Scientist: The target is the S4 domain-containing protein YaaA, with this sequence: MEKITTEYITLQQFLKFSGIAQTGGEAKIFVKEKEIYVNDEKENRRGRKLYPGDKVKVDGKTFEVL
The starting nanobody, numbered sequentially along its chain, is: EVQLAESGGGLVEPGGSLRLSCAASGRFRRILTMGWGRQAPGKQRELVATINSGGTTNYVDSVKGRFTISRDNAKNTVYLQMNSLKPEDTAVYYCNALWEVSPDTEAFSWGQGTQVTVSS

Backbone model:
Amino acid sequence: MEKITTEYITLQQFLKFSGIAQTGGEAKIFVKEKEIYVNDEKENRRGRKLYPGDKVKVDGKTFEVL
Amino acid sequence: EVQLAESGGGLVEPGGSLRLSCAASGRFRRILTMGWGRQAPGKQRELVATINSGGTTNYVDSVKGRFTISRDNAKNTVYLQMNSLKPEDTAVYYCNALWEVSPDTEAFSWGQGTQVTVSS
């Protein structure tokens, strides 16, 4: 099929959607201050692209992008 | 897992209104947050509005006062009332859900999108 869906959401968008961050400003701070892992690697970039299959770990919780 | 079905997109003149709907179905323990994102041609996807299970809402600044998100928990359905539409609102709108897999694990999903075109 020729239709292409958007393949990602950024870490900042995810943090805001999940309620971990309330604003973009909080997300900017949180990626630097919290221990955030994407696919078991520490991540400190709020623009990190998250694709289906990626896993985010933050605040003791695992979030799966599906 | 969750399937998300968006509806309500279309072509509308500036100043007009549209109401988007998205129903969640499938296997899940519960849906925590539902919301809408959008992606305009040549731009990054952005979050537009979210609503959690308790009814707390959040909006991107560019839509505050014009868009209203609401949720029917019994139907697992989220709505986006879009008023005073502008050409800048033209985008594919994606329904988003954060849902519980287990006490320690949540999942994030989005739908295939519905086109909203605001054109004079």
């Amino acid at each position: 099929m020729e239709k292409i869906t958007t393949e990602y959401i950024t870490l900042q968008q995810f943090l805001k959607f999940s309620g971990i961050a309330q604003t973009g400003g909080e997300a900017k701070i949180f990626v630097k201050e919290k221990e955030i892992y994407v696919n078991d690697e520490k991540e400190n970039r709020r623009g990190r692209k998250l694709y289906p299959g990626d896993k985010v770990k933050v605040d003791g919780k695992t979030f799966e992008v599906l | 897992e969750v399937q998300l079905a968006e509806s309500g997109g279309g072509l509308v003149e500036p100043g007009g209104s549209l109401r988007l709907s998205c129903a969640a179905s499938g296997r899940f323990r519960r849906i925590l947050t539902m919301g809408w994102g959008r992606q305009a041609p040549g731009k990054q996807r952005e979050l537009v509005a979210t609503i959690n299970s308790g009814g707390t809402t959040n909006y991107v600044d560019s839509v505050k006062g014009r868009f209203t998100i609401s949720r029917d928990n019994a139907k697992n359905t989220v709505y986006l009332q879009m008023n005073s539409l502008k050409p800048e609102d033209t985008a594919v709108y994606y329904c988003n859900a954060l849902w519980e897999v287990s006490p320690d694990t949540e999942a994030f999903s989005w739908g295939q999108g519905t086109q909203v075109t605001v054109s004079s």

Colleague: Every structure and binding outcome here is a computed prediction, not a measurement.

Scientist: With that nanobody as the template, what does T33R in CDR1 do?

Colleague: It ranks lower. Threonine rests against the target's F17, whereas the longer arginine only grazes F17, S18 and G19. The binder's L98 also loses F17, and its L47 loses Q13, so looser packing may be the cost.

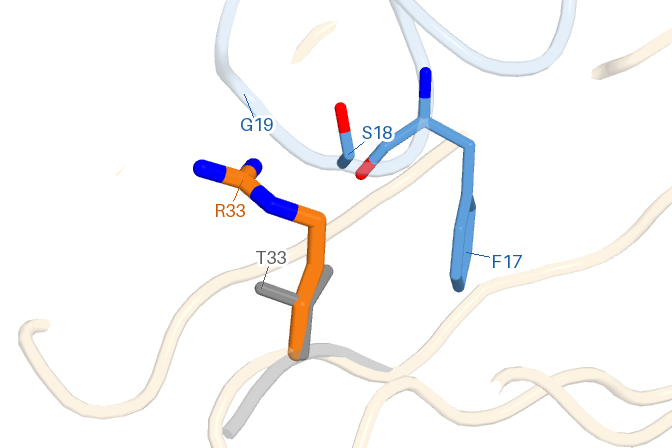
T33R near target F17, S18 and G19, with the old side chain gray, the new one orange and target residues blue. These views use one predicted model apiece and draw its polar contacts as dashes; the text counts only contacts that most of the models share.

Scientist: What about L98P and T105Y, both in CDR3?

Colleague: The calculation strongly disfavors them and cannot place the binder reliably. L98 lies against the target's F17, S18 and F63, and T105 against E64. Proline could shrink that greasy contact and distort the backbone, though the tyrosine may contribute too.

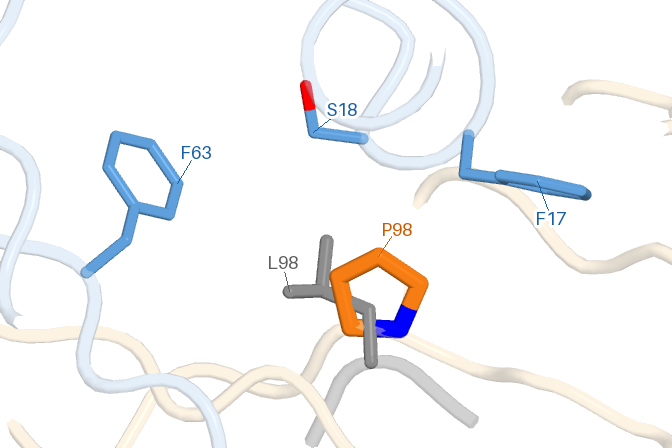
L98P beside target F17, S18 and F63.

Scientist: And D104G, T105V and F108L together?

Colleague: That design ranks lower, and its binding position is uncertain. In the template, D104 and F108 form backbone hydrogen bonds with the target's T62, E64 and L66, and the F108 ring meets I9 and F17. A flexible glycine or smaller leucine might weaken this pairing, but the three changes can't be separated.

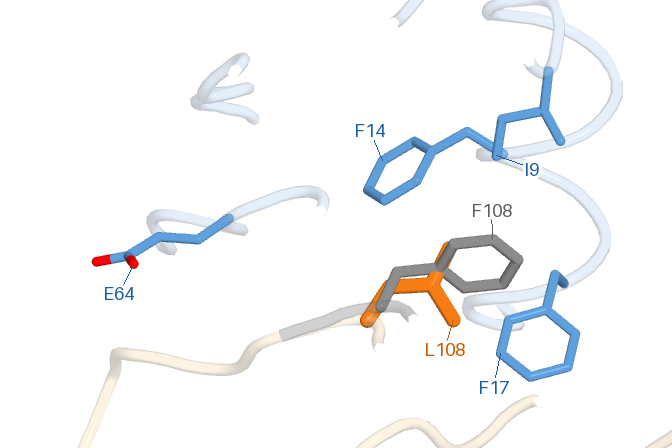
F108L with target I9, F14, F17 and E64.

Scientist: Suppose the changes are E106Y and F108M.

Colleague: They are predicted to stabilize the complex, and this design becomes the template. Tyrosine gives up glutamate's salt bridge to the target's K61 but lies against K61 and F63. Methionine trades I9 for F14 and S18 while keeping F17. Both retain their backbone hydrogen bonds, although the binder's T105 and W110 shed some contacts. A flexible methionine and a broad ring plausibly suit this largely nonpolar surface, but neither earns the credit alone.

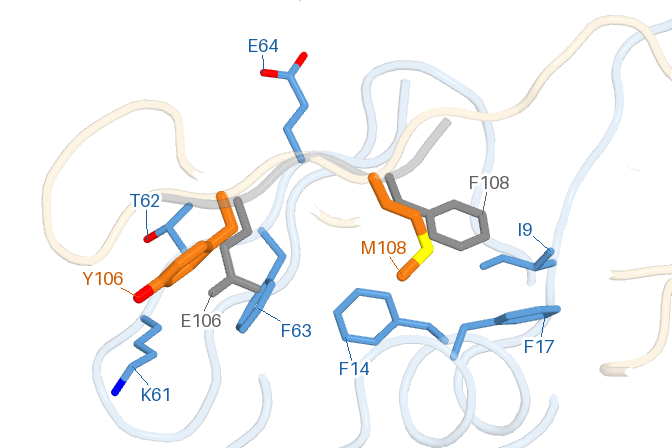
F108M and E106Y among target I9, F14, F17, K61, T62, F63 and E64.

Scientist: How does S109D in CDR3 fare?

Colleague: It is disfavored by the calculation. Serine just brushes the target's L66, and aspartate presses closer. L66 is nonpolar and ends the chain with a carboxylate, so an acid may be a poor neighbor.

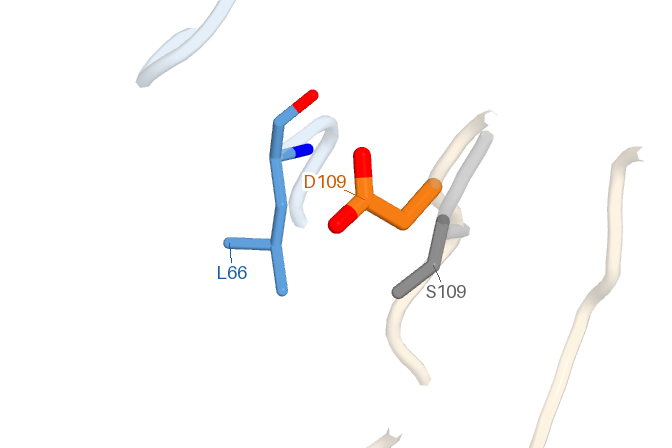
S109D next to target L66.

Scientist: What happens with D104H, T105H and Y106L?

Colleague: The design ranks below the template. H105 gains a hydrogen bond to the target's E64, and the backbone pairing survives, but positions 104 and 106 both lose contact with K61. That loss may outweigh the new bond.

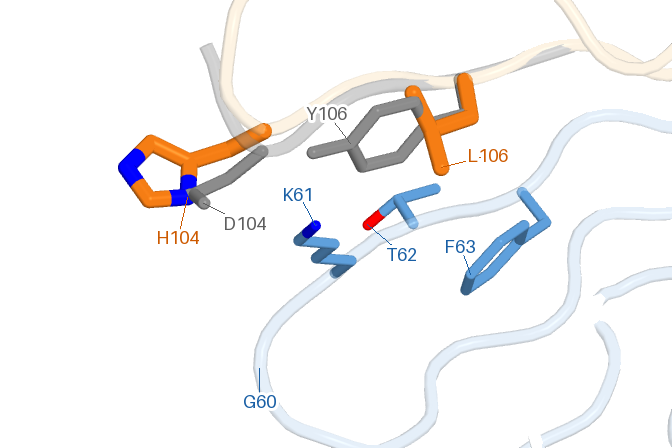
Y106L and D104H near target G60, K61, T62 and F63.

Scientist: And Y106L by itself?

Colleague: It ranks far lower, with no dependable binding arrangement. Leucine probably cannot cover the target's K61 and F63 as the tyrosine ring does. Why it does less harm alongside the two histidines is unclear.

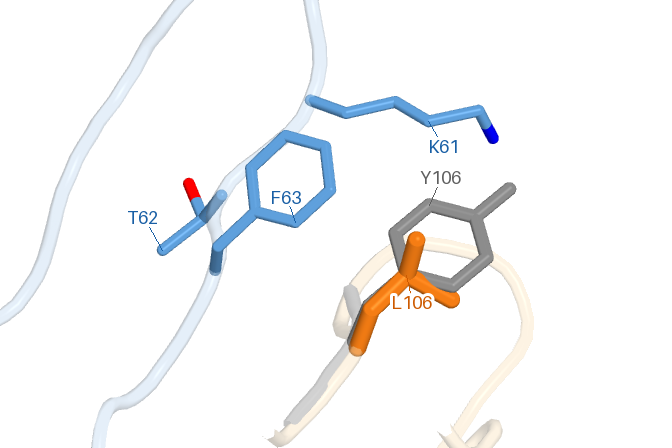
Y106L with target K61, T62 and F63.

Scientist: What if L98Y is paired with Y106A?

Colleague: The pair is predicted to destabilize the complex severely, and the binder's placement is uncertain. In the template, both residues touch the target's F63. Alanine removes most of one side chain, while tyrosine may crowd the space near S18 that leucine fills.

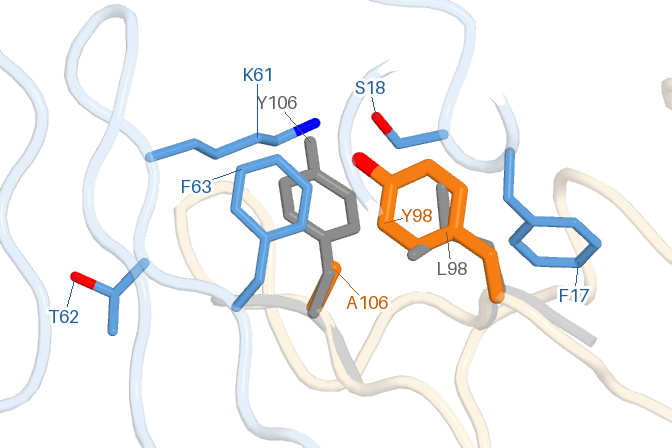
Y106A and L98Y around target F17, S18, K61, T62 and F63.

Scientist: How about L98S with D104N?

Colleague: The calculation disfavors it. Small, polar serine loses leucine's contacts with the target's S18 and F63. Asparagine keeps the backbone bond to T62 but no longer touches K61. Either loss could matter.

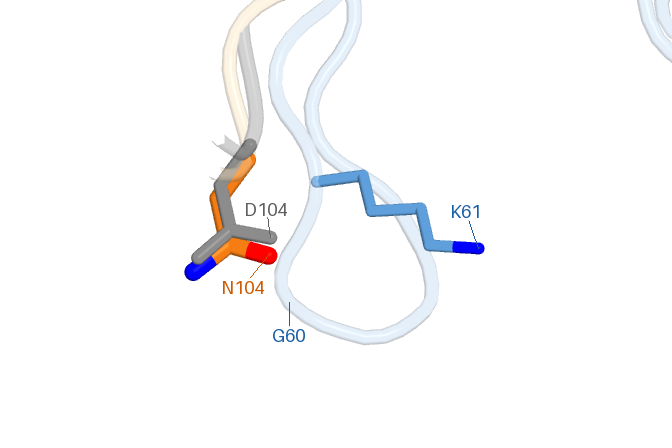
D104N near target G60 and K61.

Scientist: What do T105I and S109E give?

Colleague: A lower-ranking design. Isoleucine, like threonine, only skims the target's T62, while glutamate settles against L66. The binder's T33 gains a hydrogen bond to the backbone of F17, and its Q44 gains one to Y8, yet the design falls behind. As with aspartate, negative charge beside L66 is a possible cause.

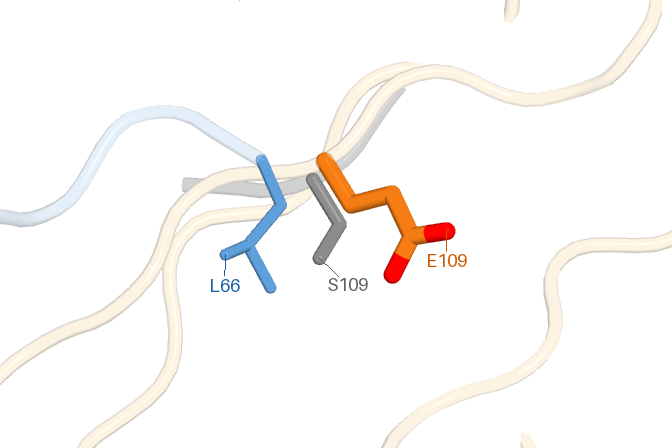
S109E beside target L66.

Scientist: Now take T33R, T56S in CDR2 and A107Y in CDR3.

Colleague: This combination is favored by the calculation and becomes the template. Where T33 now only grazes the target's F17, arginine lies along S18 and G19 and hydrogen-bonds to the S18 backbone. Tyrosine extends alanine's L66 contact to E64, and position 56 has no lasting contact either way. Elsewhere, the binder's Q44 and N58 gain hydrogen bonds to Y8 and the Q22 backbone, L47 gains K16, and W99 loses L66. T33R alone ranks lower in the starting nanobody, so it either depends on its surroundings or is offset by the other changes.

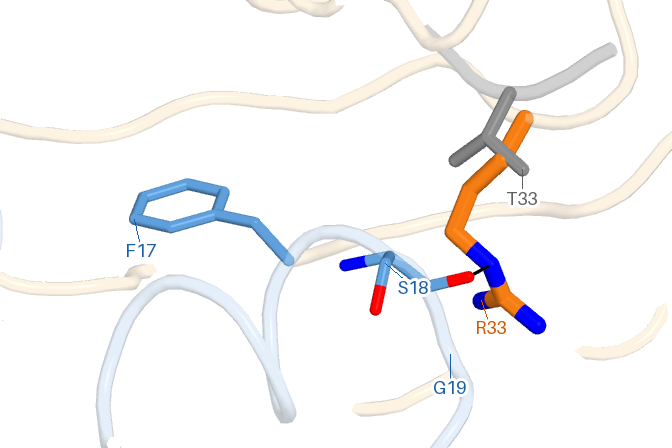
T33R alongside target F17, S18 and G19.

Scientist: Does reversing a charge with D104K matter?

Colleague: The ranking is essentially unchanged, so the template keeps aspartate. Lysine preserves the backbone bond to the target's T62 and adds contact with K61. That suggests the backbone matters more here than the charge.

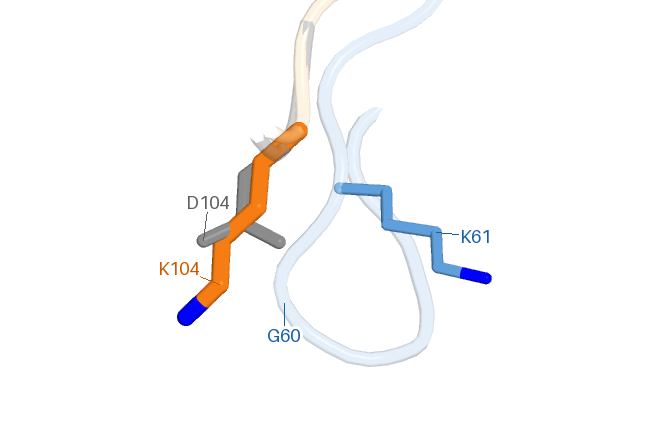
D104K near target G60 and K61.

Scientist: And D104W with Y106F?

Colleague: They are strongly disfavored. Phenylalanine keeps tyrosine's contacts, but tryptophan loses the backbone bond to the target's T62 and hardly reaches G60 or T62. The binder's S109 also slips off L66. The bulky tryptophan may disturb the pairing, though the missing tyrosine hydroxyl could also count.

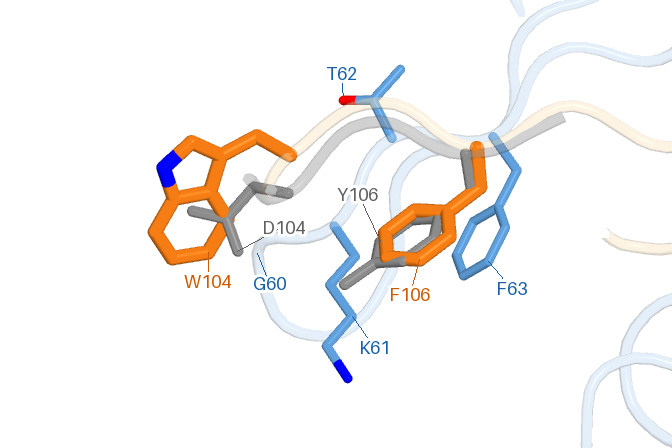
Y106F and D104W with target G60, K61, T62 and F63.

Scientist: What does L32N in CDR1 do?

Colleague: It ranks higher and is carried into the template. Neither leucine nor asparagine makes a sustained contact with the target, so the interface contacts don't explain the gain.

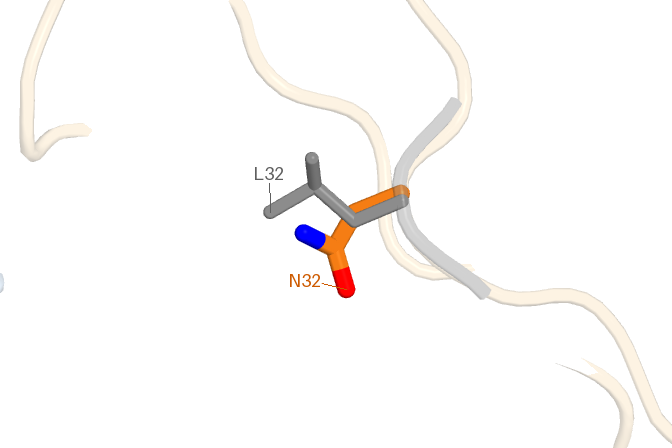
L32N, with no target residue close enough to be drawn.

Scientist: What about R33L and L98G?

Colleague: Together they are predicted to destabilize the complex greatly, leaving no reliable placement. Leucine replaces the arginine lying along the target's S18 and G19, and glycine removes the side chain spanning S18 and F63. Weakening both contacts around S18 may be too much.

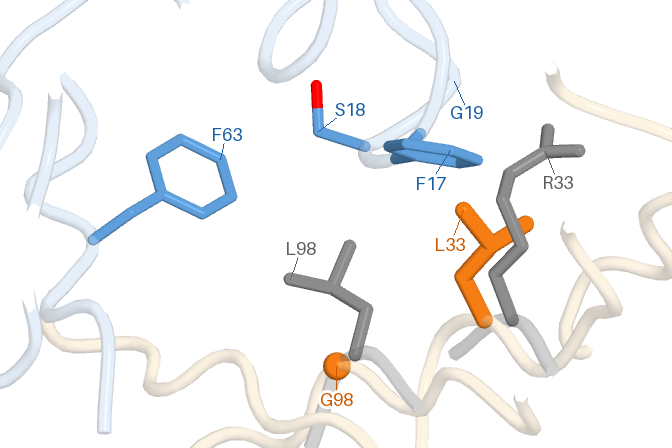
R33L and L98G near target F17, S18, G19 and F63.

Scientist: And M108D?

Colleague: It ranks far lower, and the binding position is again unresolved. Methionine nestles among the target's F14, F17 and S18. Aspartate would put a charge against two aromatic rings, which is probably costly.

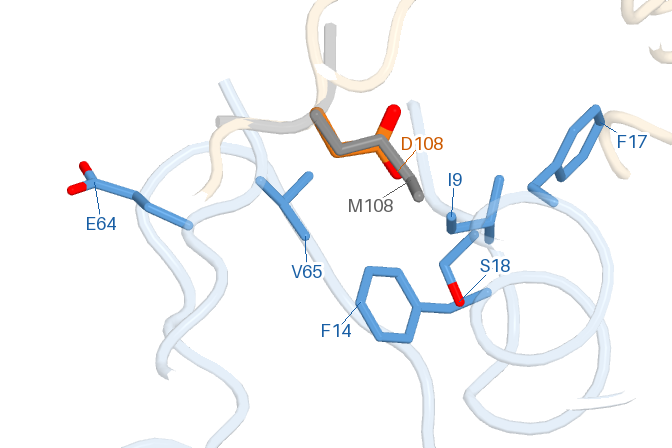
M108D among target I9, F14, F17, S18, E64 and V65.

Scientist: Which design is best overall?

Colleague: The one carrying L32N, T33R, T56S, E106Y, A107Y and F108M. It ranks far above the start, with a confidently predicted interface: EVQLAESGGGLVEPGGSLRLSCAASGRFRRINRMGWGRQAPGKQRELVATINSGGSTNYVDSVKGRFTISRDNAKNTVYLQMNSLKPEDTAVYYCNALWEVSPDTYYMSWGQGTQVTVSS

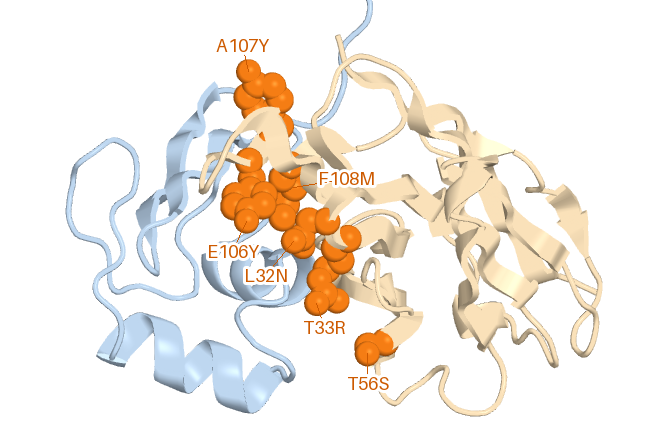
The final complex, with the target pale blue, the binder pale orange and side chains that differ from the start as orange spheres.

Scientist: So what does this target want from a binder?

Colleague: The predictions favor a CDR3 that pairs backbone to backbone with the target's T62, E64 and L66, through binder positions 104, 106 and 108. Side chains then cover the nearby surface: tyrosine at 106 over K61 and F63, tyrosine at 107 over E64 and L66, methionine at 108 against F14, F17 and S18, and leucine at 98 between S18 and F63. The binder's L47, N96 and W110 also surround F17. In the best design, its R33 lies along S18 and G19, and its N58 bonds to the Q22 backbone. Position 104 accepts aspartate or lysine.

The calculation disfavors an acid at 108 or 109 and leucine at 106. Designs that replace L98, shrink 106 to alanine or put tryptophan at 104 also rank lower, though each carries another change that may share the blame.